A protein surface built from helices poses a mixed chemical problem: a binder must cover exposed nonpolar side chains while finding partners for the charged groups between them, or leaving those groups in water. The target here is a bacterial transcriptional regulator of the AraC family, possibly a single domain of it, and the binder is a nanobody. All structures and binding effects described are computed, and none has been measured in the laboratory.

Target sequence: MPRLAERVGLSARHFARLFVSETGVTPAVWVETSRVEAARGLLETSAHAPKQVATRCGFADVNVLRRAFSRHVGITPSEYRKRFRGEA

Starting nanobody: EVQLQESGGGLVQAGGSLRLSCAASGSDFIIINAGWYRQAPGKQREVVAVIGYGGTAKYVDSVKGRFTISRDNAKNTVYLQMNSLKPEDTAVYYCNVETGGDGVSGEWGKGTLVTVSS

Numbering is sequential along each chain and follows no antibody scheme. In the starting model, the binder's CDR1 loop sets Asp28 in a salt bridge with target Arg56 and lays Ile32 against target Ser34, Arg35 and Cys57. In CDR2, Val50 meets target Phe19 and Trp30, and Tyr53 covers target Glu37 and Ala38. In CDR3, Glu98 pairs with target Arg35. Each binder mutant is compared with the working design, the best one so far, which is initially this sequence.

For the mutant combining p.Asp28Gly and p.Ile32Leu, the predicted affinity declines. No reliable bound arrangement emerges, so the new contacts are unknown. Glycine cannot keep the salt bridge to target Arg56, and leucine branches differently from the isoleucine it replaces. Either CDR1 change could be responsible, and neither is kept.

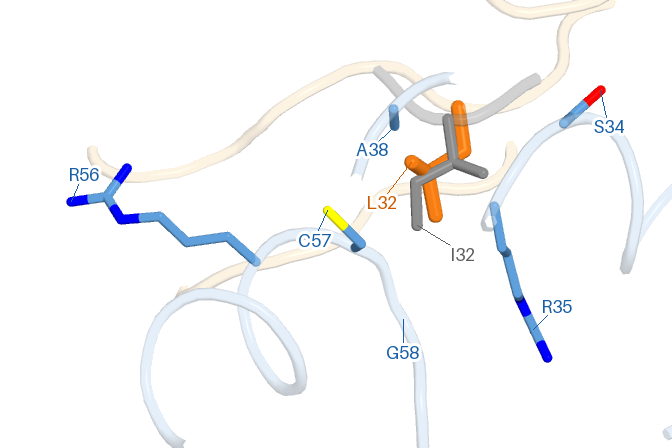
The p.Ile32Leu change, with the old side chain in gray, the new one in orange, and target residues including Ser34, Arg35 and Cys57 in blue. In every panel, a dashed line is a polar contact in that particular model; the text counts only contacts that most of the models share.

Bearing p.Asn96Asp, the binder is predicted to bind with about the same strength. Asn96 in CDR3 only grazes target Leu4 and Arg7, whereas aspartate forms a salt bridge with target Arg3, and binder Asn33 gains hydrogen bonds to target Trp30 and Ser34. The cost of stripping water from these polar groups may offset their pairing. The change is not adopted.

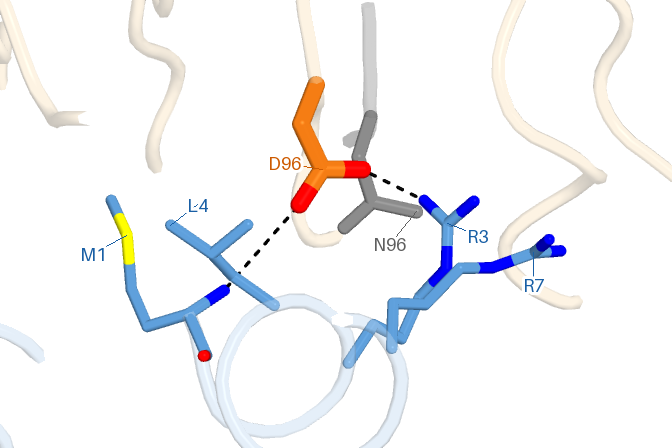
The p.Asn96Asp change beside target Met1, Arg3, Leu4 and Arg7.

In the model, p.Tyr59Lys leaves the binder about as potent as the working design. Both side chains at this CDR2 position merely brush target Glu22. Elsewhere, binder Val47 and Tyr53 gain contacts, but binder Glu46 approaches the like charge of target Glu22, perhaps cancelling the benefit. Tyrosine stays.

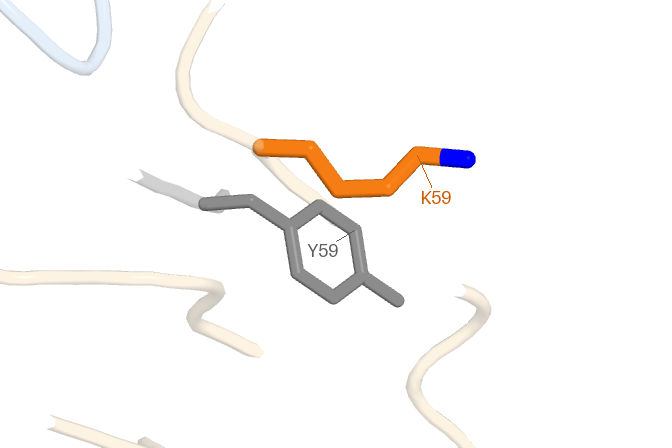
The p.Tyr59Lys change, with no target residue near enough to draw.

Relative to the working design, p.Ser105Thr does not appreciably alter the computed association. Serine in CDR3 skims target Arg3 and Arg7, and threonine skims only Arg7. The added methyl group apparently finds little surface to bury, and the change is set aside.

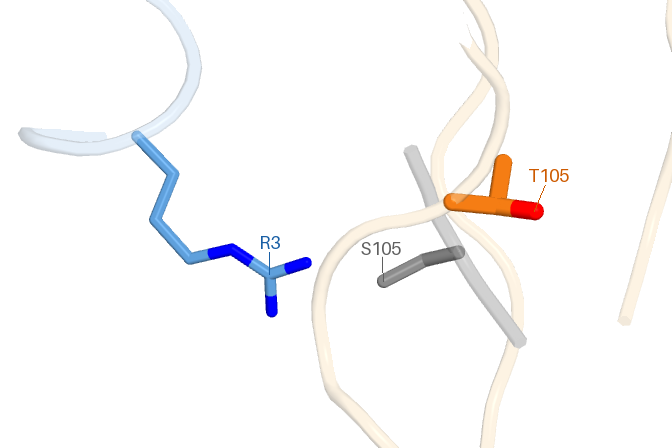
The p.Ser105Thr change near target Arg3.

With p.Tyr53Lys and p.Asn96Val, the predicted interaction is severely undermined, and the binder can no longer be placed with confidence. Lysine might seem a natural partner for target Glu37, but it lacks the flat ring that lies over that residue and Ala38. Valine also removes a polar group at the margin of the interface, so the loss cannot be assigned to one change. Both are discarded.

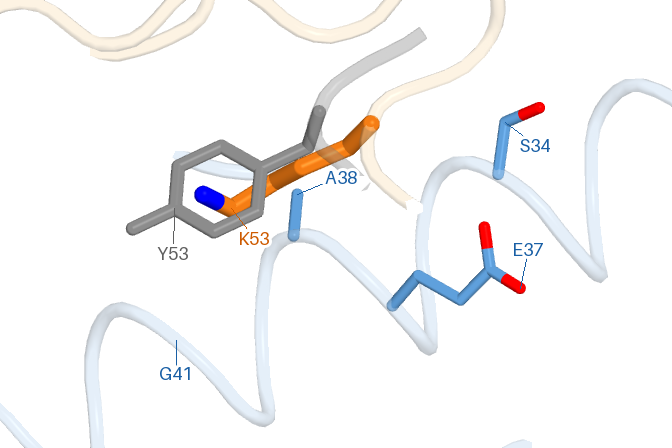
The p.Tyr53Lys change facing target Ser34, Glu37, Ala38 and Gly41.

For the mutant with p.Asn33Trp and p.Asn96Phe, the predicted affinity improves. Asn33 in CDR1 makes only glancing contact with target Trp30, Val31 and Ser34, whereas tryptophan rests against target Phe15, Trp30 and Ser34. Phe96 trades the faint contacts of asparagine for no persistent partner. Binder Tyr37 and Tyr53 gain contacts, while Gly101 loses its backbone hydrogen bond to target Thr55 and Trp108 leaves target Arg7. Burial of aromatic surface by the indole is a plausible cause, although this mutant does not separate the two changes. Both enter the working design.

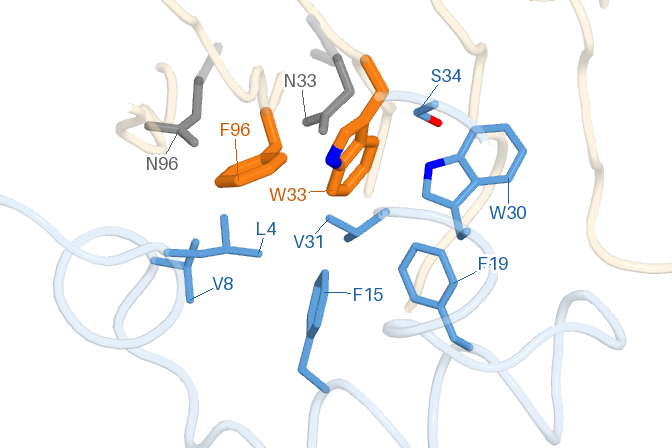
The p.Asn33Trp and p.Asn96Phe changes among target residues including Leu4, Phe15, Trp30 and Ser34.

Bearing p.Val104Asp, the binder is expected to bind more strongly. Valine in CDR3 lies against target Gly58, but aspartate holds no lasting contact, so direct pairing does not explain the gain. The binder shifts: its Ile30 reaches target Arg56 and its Trp33 reaches target Ala16 and Val20, while its Tyr37 and Val50 leave target Phe15 and Phe19, respectively. A charged residue that prefers water may release the loop and permit this seating. The change is carried forward.

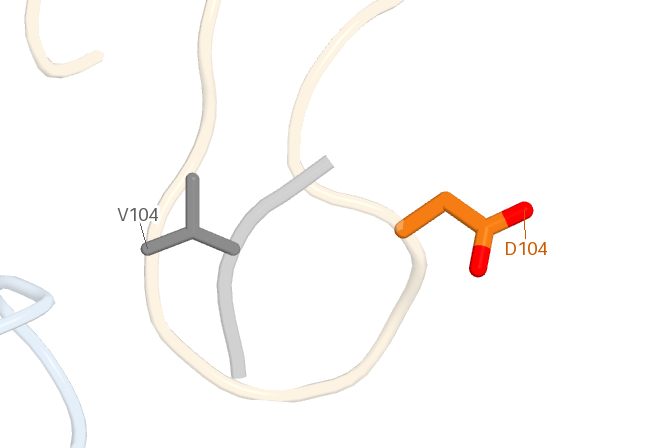
The p.Val104Asp change, with the previous binder superposed on the new pose and no target residue close enough to draw.

Together, p.Gly52Tyr and p.Gly101Trp are predicted to render the binder far less potent, with no dependable model of the complex. In the working design, Gly52 in CDR2 lightly touches target Trp30 and Ser34, and Gly101 in CDR3 shares a backbone hydrogen bond with target Arg56. Large rings could obstruct either close approach, or disfavor a backbone shape that glycine allows. Both glycines remain.

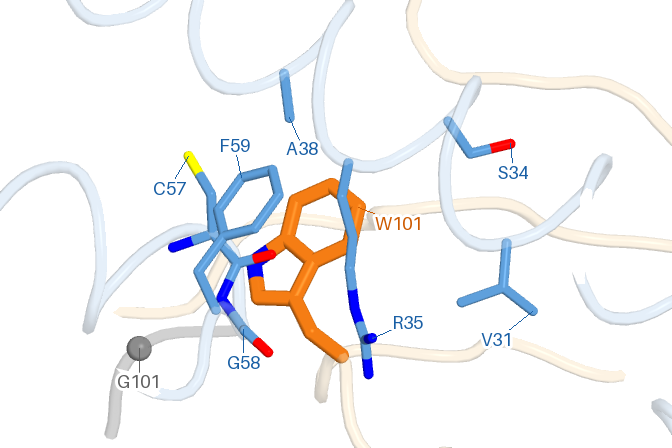
The p.Gly101Trp change superposed on the working design's pose, near target residues including Arg35, Cys57 and Phe59.

Relative to the working design, the reversion p.Trp33Asn greatly weakens the modelled association. Tryptophan spans target Ala16, Arg17, Val20 and Trp30, while asparagine keeps only Trp30 and adds a hydrogen bond to target Ser34. The binder moves, its Tyr37 losing target Ala16 and its Val47 losing target Thr23. This single change shows that Trp33 matters in the present background, probably through the breadth of surface it covers, and tryptophan is retained.

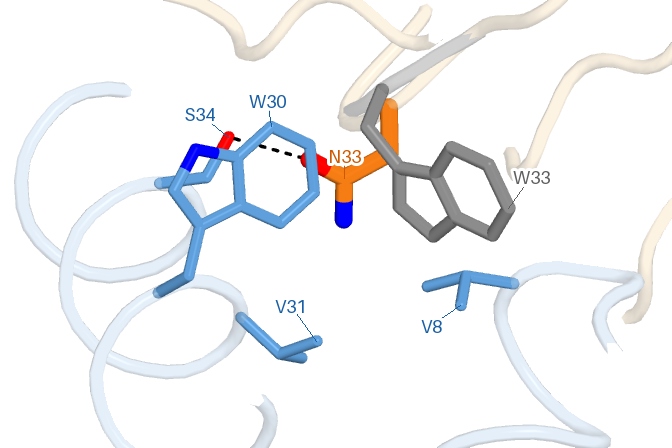
The p.Trp33Asn change near target Val8, Trp30, Val31 and Ser34, with the previous binder superposed on the new pose.

With p.Tyr53His and p.Glu98Asp, the computed interaction is strongly undermined. Histidine still covers target Glu37 and Ala38. Glu98, however, lies along target Arg13 and bridges to target Arg17 and Arg35, whereas aspartate, one methylene shorter, holds only Arg35. The pose shifts, restoring binder Val50 to target Phe19 but costing binder Trp33 and Tyr37 contacts. Lost reach is a reasonable, though unisolated, explanation. Neither change is kept.

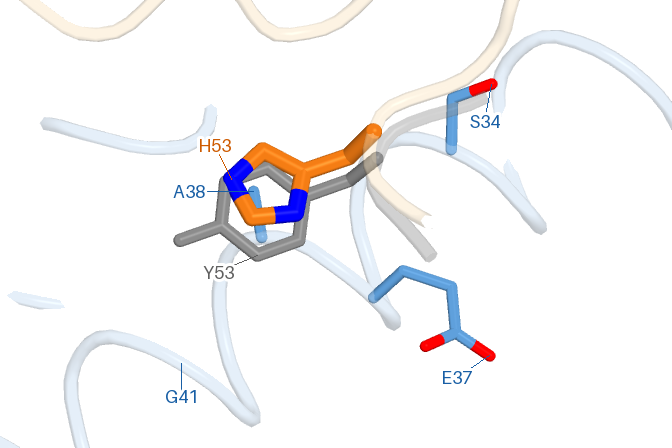
The p.Tyr53His change of the double mutant, beside target Ser34, Glu37, Ala38 and Gly41.

For the p.Trp33Phe mutant, the predicted affinity declines sharply. Phenylalanine exchanges all four partners of tryptophan for target Met1 and Ser34. In the altered pose, binder Arg45 bonds to the backbone of target Arg7, but binder Tyr37 and Val47 lose target Ala16 and Thr23. Aromatic character alone seems insufficient, and the working design stands.

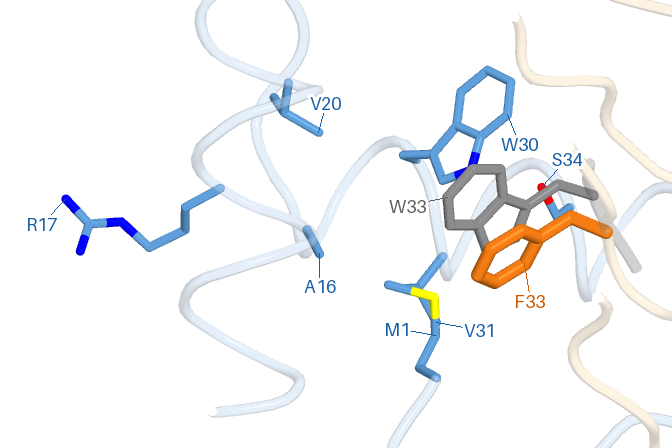
The p.Trp33Phe change among target residues including Met1, Ala16, Val20, Trp30 and Ser34.

Bearing p.Asp28Glu and p.Ile32Ser, the binder is predicted to bind much less strongly. Glutamate preserves the charge but loses the salt bridge to target Arg56, and serine retains only target Arg35 of the three partners of isoleucine. The binder slides, gaining contacts with target Phe15, Phe19 and Val31 as its Trp33 leaves target Ala16 and Val20. Side-chain length at one position or nonpolar bulk at the other may be decisive. The pair is rejected.

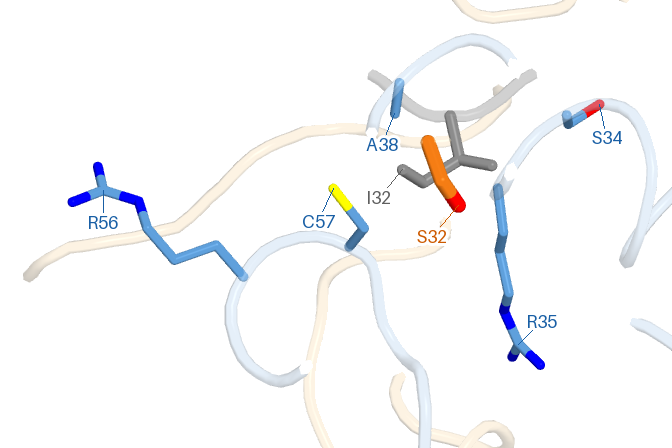
The p.Ile32Ser change beside target Ser34, Arg35, Ala38, Arg56 and Cys57.

On its own, p.Tyr53His is expected to leave the binder about equally potent. The imidazole lies over target Glu37 and Ala38 as the phenol does, suggesting that either flat ring serves. The earlier loss therefore points to p.Glu98Asp, alone or in combination with histidine. The working design keeps tyrosine.

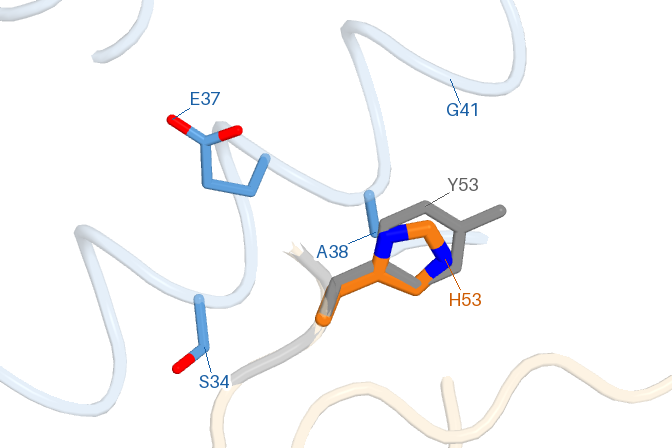
The single p.Tyr53His change facing target Ser34, Glu37, Ala38 and Gly41.

Relative to the working design, p.Trp33Arg with p.Gly54Asn greatly weakens the predicted association, and no credible pose is found. Arginine replaces the broad indole with a positive charge that could repel target Arg17. Asparagine adds bulk in CDR2, where glycine just reaches target Glu37. Their contributions are unresolved, and both are dropped.

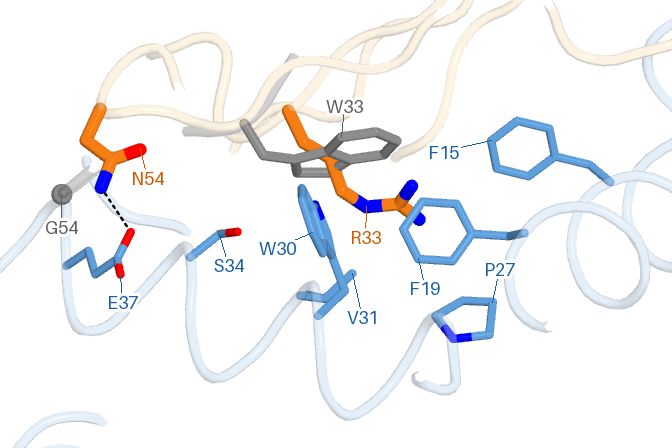
The p.Trp33Arg and p.Gly54Asn changes near target residues including Phe15, Phe19, Trp30 and Glu37.

Owing to p.Trp33Tyr, the modelled interaction is heavily undermined. Tyrosine settles on target Trp30, Val31 and Ser34, abandoning Ala16, Arg17 and Val20. The displaced binder picks up target Leu4, Val8 and Phe19, but its Tyr37 and Val47 again lose their contacts with target Ala16 and Thr23. As with phenylalanine, a single ring appears too small to span the site, so tryptophan stays.

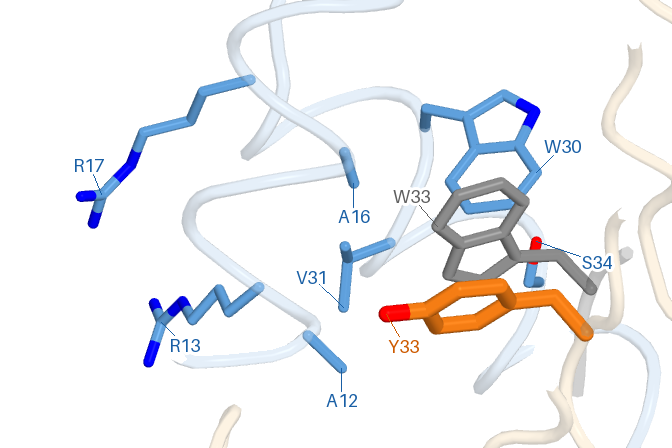
The p.Trp33Tyr change among target residues including Ala16, Arg17, Trp30, Val31 and Ser34.

For the mutant carrying p.Trp33Asp and p.Gly101Tyr, the predicted affinity falls steeply, and the bound geometry is uncertain. Aspartate could in principle pair with target Arg17, but it is poorly suited to the nonpolar Ala16, Val20 and Trp30 nearby. Tyrosine may also disturb the backbone bond from Gly101 to target Arg56. The effects cannot be separated, and neither change is adopted.

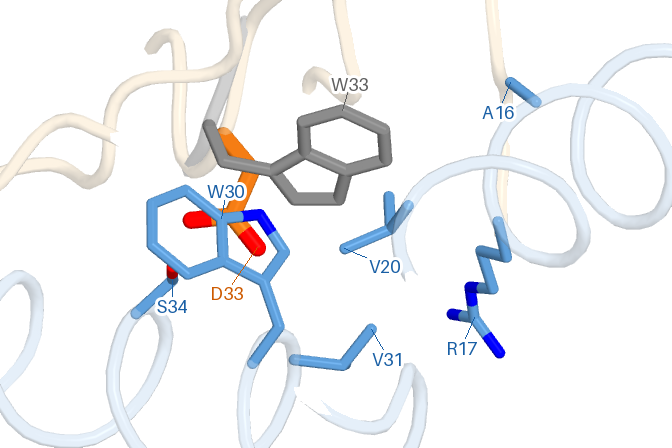
The p.Trp33Asp change superposed on the working design's pose, near target residues including Ala16, Arg17, Val20 and Trp30.

The best design overall carries p.Asn33Trp, p.Asn96Phe and p.Val104Asp. It is predicted to bind far better than the starting nanobody, and its interface is modelled with confidence.

Final nanobody: EVQLQESGGGLVQAGGSLRLSCAASGSDFIIIWAGWYRQAPGKQREVVAVIGYGGTAKYVDSVKGRFTISRDNAKNTVYLQMNSLKPEDTAVYYCFVETGGDGDSGEWGKGTLVTVSS

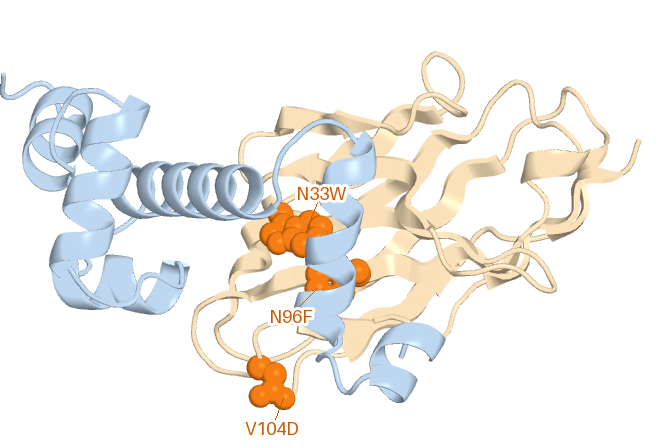
The final complex, with the target in pale blue, the binder in pale orange, and the side chains that differ from the start as orange spheres.

Against this target, the predictions favor above all a tryptophan at binder position 33, spanning target Ala16, Arg17, Val20 and Trp30. Around it they favor acids of suitable length, with Asp28 for target Arg56 and Glu98 for target Arg17 and Arg35, and a branched nonpolar Ile32, although the evidence for these three comes from paired changes. Position 53 accepts a tyrosine or histidine ring, and position 104 does better with aspartate than valine despite lacking a steady partner. In the preferred pose, binder Phe96 rests on target Arg13 and Ala16, and the framework contributes too, with Tyr37 and Trp108 at target Ala16 and Val47 at target Phe19, Glu22 and Thr23.

The predictions disfavor smaller side chains at binder position 33, even aromatic ones, as well as the combinations that put a charge there or large rings at Gly52 and Gly101. They also give little reason to pursue contacts at the rim, where even a new salt bridge leaves the computed affinity about unchanged.